User: The target is a Tat pathway signal protein from Hyphomicrobiales.

Target sequence: MAGKSGLASALAAAVMLSAPVMSANAAPEASVDIELNRLEQNGEACRMTFVTRNGLSADLESSGFEMVVFDAKGLVKMMTVFDFGALPAGKTVVRRFDLPDTGCESVSRILVNGAARCKGAGIEAADCAKALKTKNLTDAEFGS

Starting binder: NELLELAEKGEEDEEAYQKYKKKARKAQKENPDASFINKFYKELKEKYGSDGLYFMLFYEDED

This is the structural model for those sequences.
């Protein structure tokens, strides 16, 4: 027991300092990024490609966003929950959905109306909507 | 009709939702064109008429 080292005790704080550095960047980059990457006609359906990144500090075991699809006249055509599934922390994944009975040219806007599913360890139900950031690479409007 | 009921219940019942997803993903694999989605969505809309009852699933064969 000699040298439990009051030194080690006194300097244990120094070791602890390195742990806070690892978590310092979580808040500025804490976002759930959803990019509408492409609309492509697939038969009678409009295929939507989303590029998604979970920038939260924990895995999303379940994620789902309520989307509102507007037609060419600006009227609501469909409002439904898009289940993005599990989104591992820090990972970018691609999710493709087929809008049934929809010509892509008829889609004027897609609104992210809220997060209907948002579950993970230490994740609050409101976190997905609060952290949401959108990008759009298509001719339709997309955002929240 | 079983899938339709699971979709409806899945809004409030997680076990029903997981069953819905399992069956719907199987149907998607067996019908890789959009035919399943178009038929299912049409039937669900005709029967329940609610925009909030639908759950859109991503294609599993591609990330």
């Amino acid at each position: 027991m000699a040298g439990k080292s009051g030194l080690a005790s006194a300097l244990a704080a120094a070791v602890m300092l390195s742990a806070p550095v690892m978590s310092a960047n979580a808040a500025p980059e804490a976002s759930v990024d959803i990019e509408l990457n492409r609309l492509e006609q697939n038969g009678e359906a409009c295929r939507m490609t989303f590029v998604t990144r979970n920038g939260l500090s924990a895995d999303l075991e379940s994620s789902g966003f309520e989307m509102v699809v507007f037609d060419a006249k600006g009227l609501v055509k469909m409002m439904t929950v898009f289940d993005f599934g599990a989104l591992p922390a820090g990972k970018t994944v691609v999710r493709r959905f087929d809008l049934p009975d929809t010509g892509c040219e008829s889609v004027s806007r897609i609104l992210v109306n809220g997060a209907a599913r948002c579950k993970g360890a230490g994740i609050e139900a409101a976190d997905c909507a609060k952290a949401l950031k959108t990008k759009n690479l298509t001719d339709a409007e997309f955002g929240s | 009709n079983e899938l339709l009921e699971l979709a409806e219940k899945g809004e409030e019942d997680e076990e029903a939702y997981q069953k819905y997803k399992k069956k719907a993903r199987k149907a998607q694999k067996e019908n890789p064109d959009a035919s399943f989605i178009n038929k299912f969505y049409k039937e669900l809309k005709e029967k329940y008429g609610s925009d909030g009852l639908y759950f859109m699933l991503f294609y599993e064969d591609e990330d």

Advisor: All structures and outcomes here are computed predictions about the interface, not measurements.

User: Suppose we put proline in place of the binder's Phe58, which packs against the target's Phe84, Arg95 and Phe97. What happens to binding?

Advisor: Predicted binding decreases. Proline keeps Arg95 and Phe97 but misses Phe84, probably because its ring is smaller. The starting design remains the template.

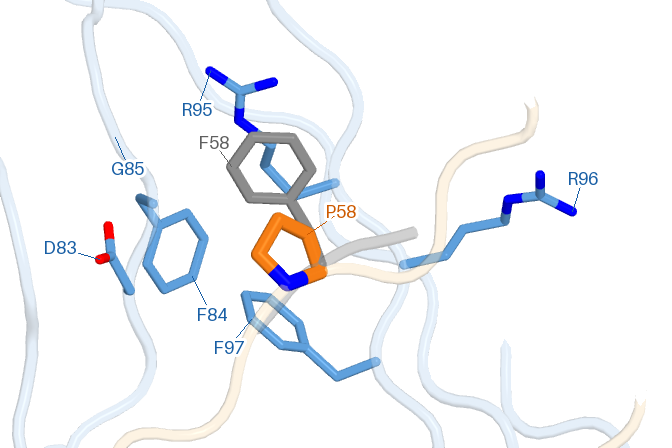
Proline in place of Phe58 near the target's Phe84, Arg95 and Phe97, with the old side chain gray, the new one orange and target residues blue. Each close-up shows one of several predicted models, with close polar atoms joined by dashes; only those that persist from model to model count as bonds in the text.

User: Rate glutamate in place of Tyr17, a helix residue that hydrogen-bonds to the target's Asp83 and packs against it and Arg117: helps, hurts or neutral?

Advisor: Neutral, by prediction, so the template stays. The binder shifts, and Glu17 takes over Glu14's salt bridge to the target's Arg117, perhaps offsetting the lost tyrosine contacts.

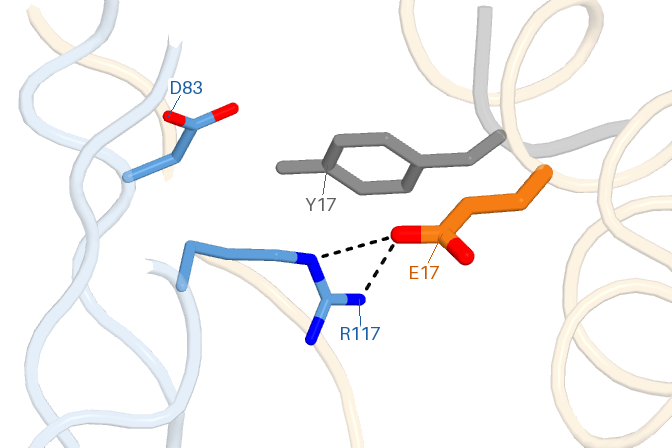
Glutamate in place of Tyr17, with the target's Asp83 and Arg117.

User: Should we expect improvement from tryptophan in place of Tyr17, leucine for Tyr41, methionine for Asp51 and methionine for Phe55? On the target, Tyr41 touches Met78 and Pro100, Asp51 grazes Met79, and Phe55 touches Val81.

Advisor: No, expect a decline. The mutant has no reliable predicted placement, and no single mutation can be blamed.

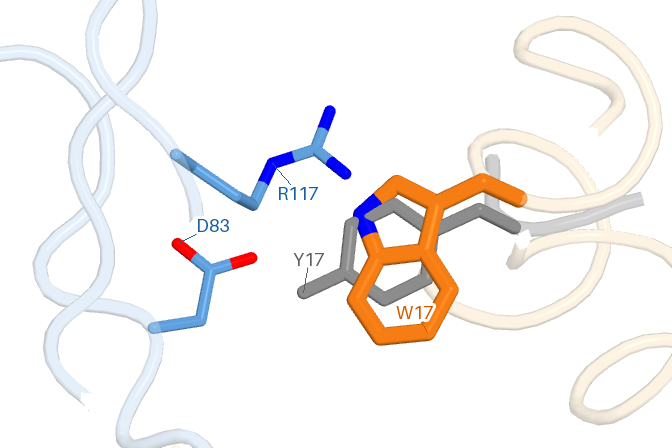
Tryptophan in place of Tyr17, overlaid on the template's pose, with the target's Asp83 and Arg117.

User: What happens with phenylalanine in place of Asn38? This helix residue rests on the target's Pro100 and hydrogen-bonds to the Asp101 backbone.

Advisor: Predicted binding falls sharply, and the docking becomes uncertain. Phenylalanine cannot make that hydrogen bond and may be too bulky.

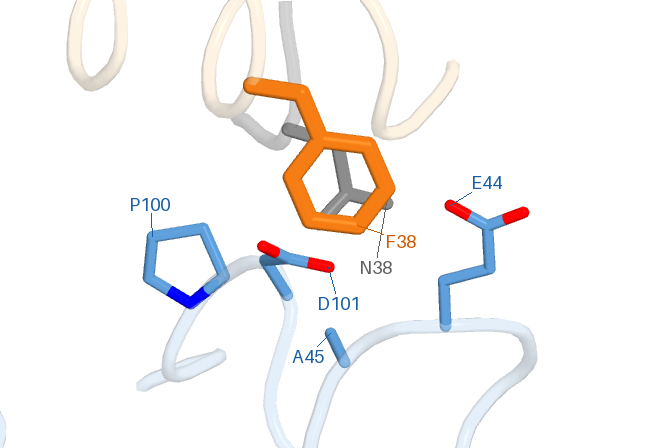
Phenylalanine in place of Asn38, with the target's Glu44, Pro100 and Asp101.

User: Rate phenylalanine in place of Lys21, which forms a salt bridge from its helix to the target's Asp83.

Advisor: It hurts predicted binding. The ring only brushes Asp83, and the lost charge pairing is the likely cost.

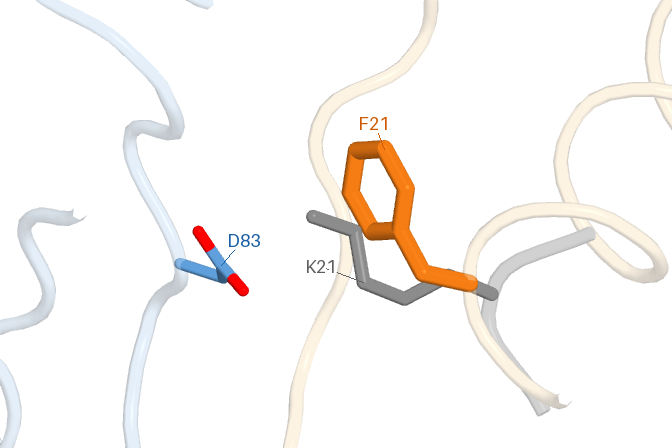
Phenylalanine in place of Lys21, with the target's Asp83.

User: Would serine in place of Tyr17, leucine for Tyr41, glutamate for Tyr54 and tyrosine for Phe55 improve the binder? Tyr54, in its strand, makes a backbone hydrogen bond to the target's Thr80; the others touch what they did before.

Advisor: No, expect a steep decline, with no dependable pose. Three aromatic rings disappear together, but their effects cannot be separated.

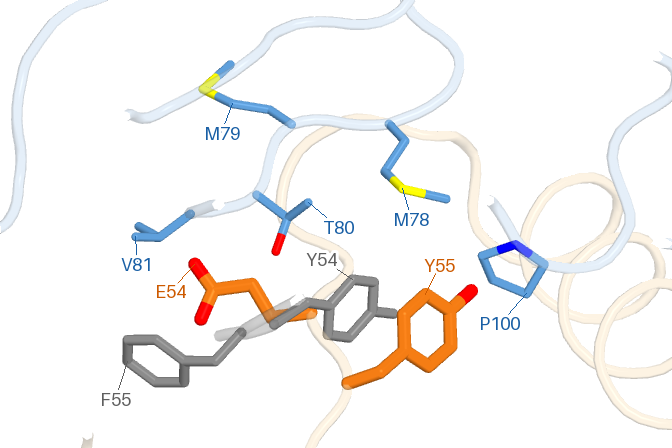
Glutamate and tyrosine in place of Tyr54 and Phe55, overlaid on the template's pose, with the target's Met79, Thr80 and Val81.

User: What happens with alanine in place of Met56? This strand residue pairs backbones with the target's Val81 and Asp83 and packs against Thr80, Phe82, Phe97 and Pro100.

Advisor: Predicted binding increases, making this the template. Alanine keeps the pairing and both phenylalanine contacts. The binder's Pro32 gains backbone hydrogen bonds to the target's Asn42 and Arg47, and Ala34 meets the target's Asp98. A smaller side chain may let the binder settle closer.

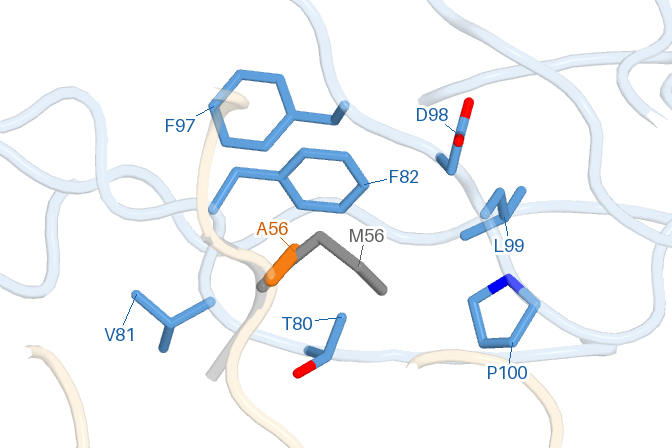
Alanine in place of Met56, with the target's Val81, Phe82, Phe97 and Pro100.

User: Rate histidine in place of Pro32, methionine for Asp51, leucine for Phe58 and arginine for Tyr59, all in loops. Pro32 and Phe58 have the contacts already described. On the target, Asp51 skims Lys77 through Met79, while Tyr59 pairs backbones with Arg96 and hydrogen-bonds to Asp98.

Advisor: It hurts badly in the prediction, leaving no trustworthy pose. Several contact points change at once, so the cause is unresolved.

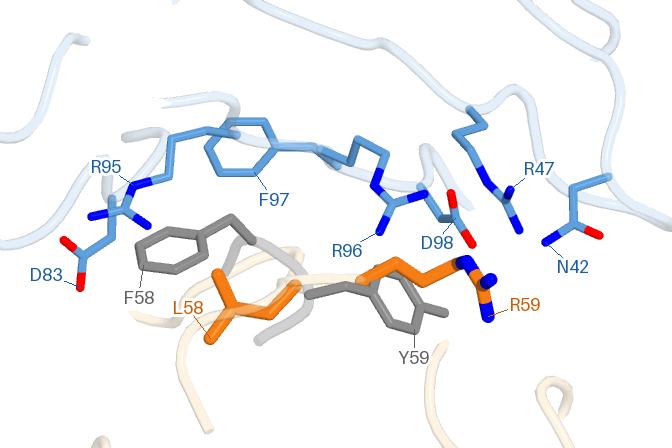
Arginine in place of Tyr59 and leucine in place of Phe58, with the target's Arg95, Arg96, Phe97 and Asp98.

User: Should we expect improvement from aspartate in place of Glu60, a loop residue with no consistent target contact?

Advisor: Yes, improvement is expected, and this becomes the template. Asp60 makes a salt bridge and a backbone hydrogen bond with the target's Arg96, so the shorter side chain seems to position its charge better. The binder shifts, and its Lys45 pairs with the target's Asp101.

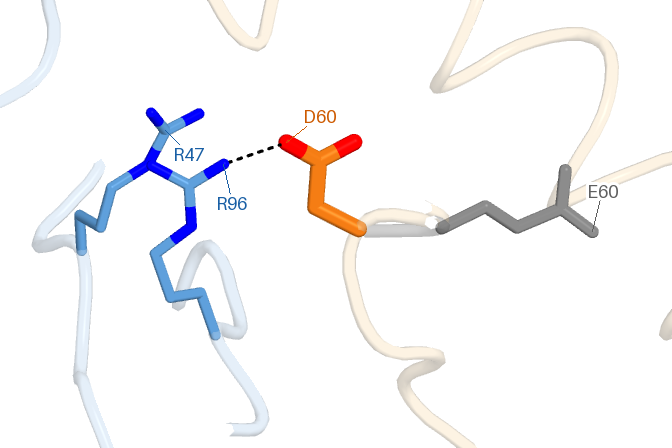
Aspartate in place of Glu60, with the target's Arg47 and Arg96.

User: What happens with methionine in place of Tyr41, now packed from its helix against the target's Met78, Pro100 and Asp101?

Advisor: Predicted binding drops steeply. Methionine hardly reaches Met78, and the binder's Lys45 loses its salt bridge. The broad ring probably braces this helix against the target.

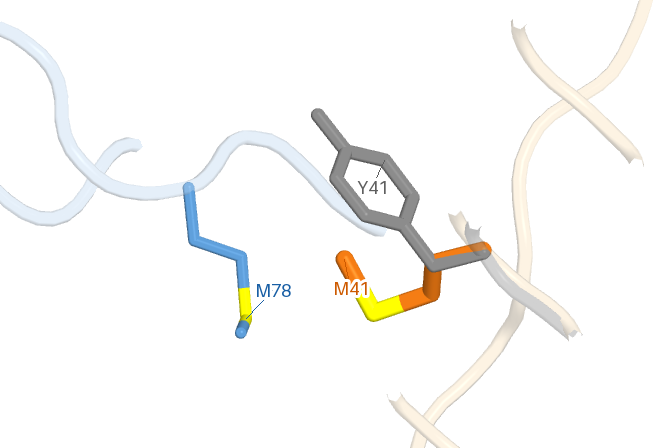
Methionine in place of Tyr41, with the template overlaid on the mutant's pose, beside the target's Met78.

User: Rate tyrosine in place of Asn38, which now touches the target's Glu44 as well as Pro100 and the Asp101 backbone.

Advisor: It hurts greatly, by prediction. Tyrosine hydrogen-bonds to Glu44 and touches Asp101, but loses Pro100 and the backbone bond. As with phenylalanine, a large ring seems to fit poorly.

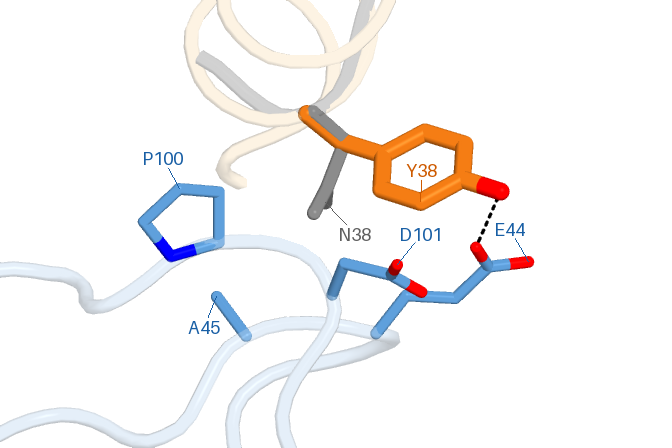
Tyrosine in place of Asn38, with the target's Glu44, Pro100 and Asp101.

User: Would aspartate in place of that same Asn38 improve the binder?

Advisor: No, expect a large decline. The backbone bond survives, but a negative charge now sits beside the target's Glu44 and Asp101. Repulsion likely explains the shifted pose and the loss of the binder's Lys45 salt bridge.

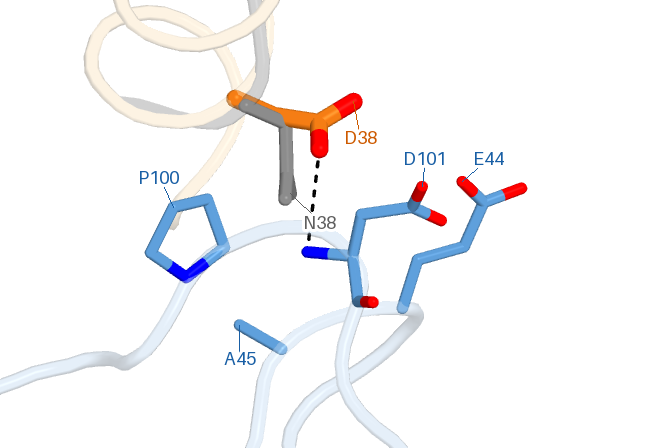
Aspartate in place of Asn38, with the target's Glu44, Pro100 and Asp101.

User: What happens with valine in place of Ile37, proline for Ser50, leucine for Asp51 and proline for Phe58? Ile37 touches the target's Pro100, the loop residues Ser50 and Asp51 have no stable contacts, and Phe58 now touches only the target's Asp83.

Advisor: Predicted binding increases, and all four join the template. On the target, Val37 keeps Pro100, Pro50 grazes Lys77, Leu51 reaches Val76, and Pro58 meets Arg95 and Phe97. The pose shifts, bringing the binder's Leu53 and Tyr54 against the target's strand at Met79. Added hydrophobic packing may help, but no single mutation earns the credit. Pro58 alone hurt earlier, when Phe58 had more contacts to lose.

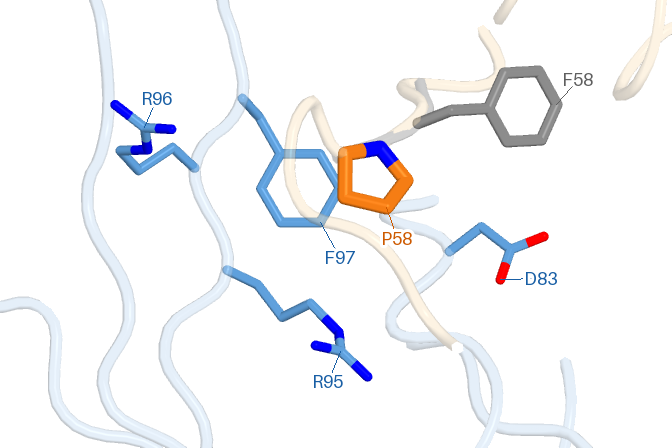
Proline in place of Phe58, with the target's Asp83, Arg95 and Phe97.

User: Rate glutamine in place of Tyr17, which still hydrogen-bonds to the target's Asp83 and leans on Arg117.

Advisor: It hurts severely in the prediction, and no clear pose emerges. Glutamine has neither tyrosine's ring nor the charge that may have let glutamate compensate in the starting design.

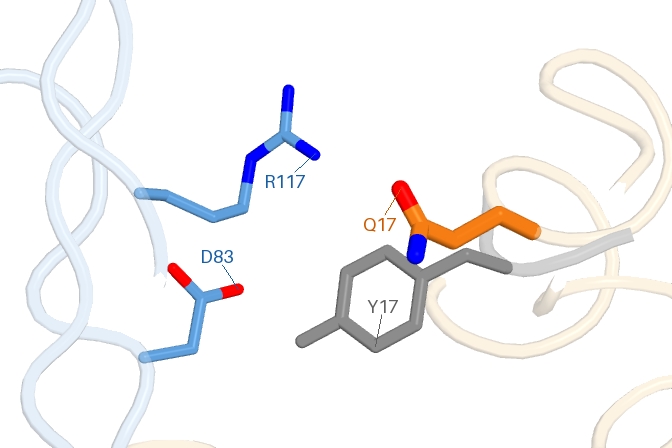
Glutamine in place of Tyr17, with the target's Asp83 and Arg117.

User: Should we expect improvement from glycine in place of Phe55, the strand residue resting on the target's Val81?

Advisor: No, expect a decline. Glycine makes a backbone hydrogen bond to the target's Thr80, but the binder's Leu53 loses Met79, Thr80 and Val81. The ring may support that neighboring packing.

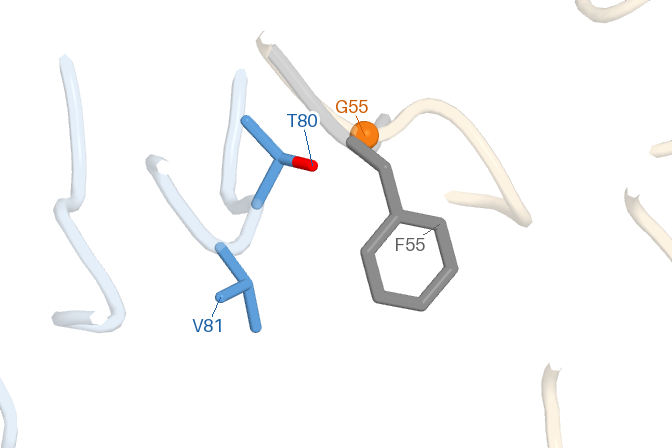
Glycine in place of Phe55, with the target's Thr80 and Val81.

User: What happens with tryptophan alone in place of Tyr17, beside the target's Asp83 and Arg117?

Advisor: Predicted binding decreases greatly, with no convincing placement. An aromatic ring alone seems insufficient: tryptophan is larger and lacks the hydroxyl suited to Asp83.

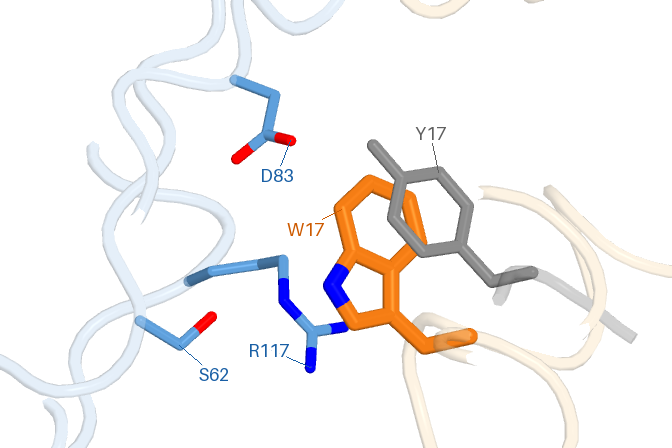
Tryptophan in place of Tyr17, with the target's Ser62, Asp83 and Arg117.

User: Rate methionine alone in place of Phe55, against the target's Val81.

Advisor: It hurts predicted binding. Methionine only skims the target's Thr80 and Val81, while the binder's Leu51 and Leu53 lose contacts. As with glycine, removing the ring seems to unsettle the adjoining loop.

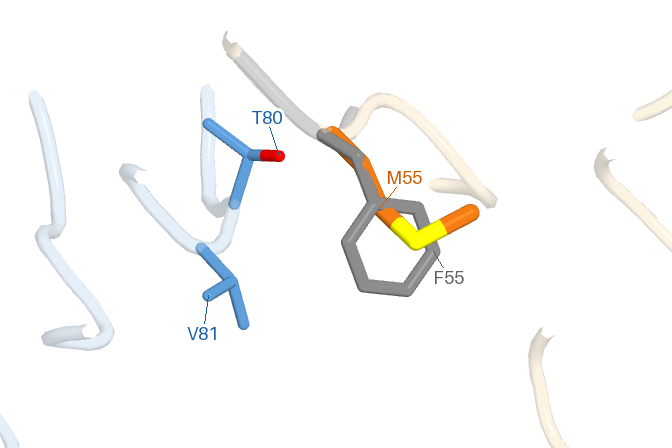
Methionine in place of Phe55, with the target's Thr80 and Val81.

User: Which design comes out best, and what does this target want?

Advisor: The template carrying Val37, Pro50, Leu51, Ala56, Pro58 and Asp60 is predicted to bind far better than the start, with a confidently modelled interface.

Final binder: NELLELAEKGEEDEEAYQKYKKKARKAQKENPDASFVNKFYKELKEKYGPLGLYFALPYDDED

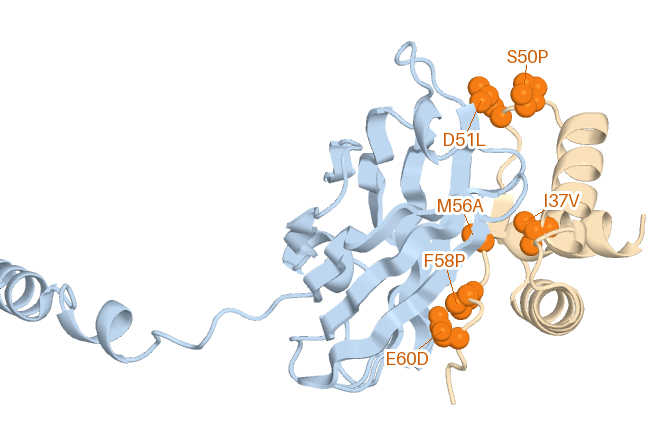
The final complex, with the target pale blue, the binder pale orange and side chains that differ from the start as orange spheres.

The predictions favor a binder strand whose Tyr54 and Ala56 pair backbones with the target's Met79, Val81 and Asp83. They favor a small side chain at binder position 56, phenylalanine at 55 and, less certainly, leucines at 51 and 53 against the target's Val76 and Met79 through Val81.

Around the target's Pro100 and Asp101, they favor the binder's compact, neutral Asn38 and aromatic Tyr41, with Lys45 adding a salt bridge. The target's Asp83 suits Tyr17's hydroxyl and Lys21's positive charge, while its Arg96 suits Tyr59's backbone and the short, acidic Asp60.

In the binder, they argue against rings or negative charge at 38, methionine at 41, glutamine or tryptophan at 17, and losing either the charge at 21 or the ring at 55.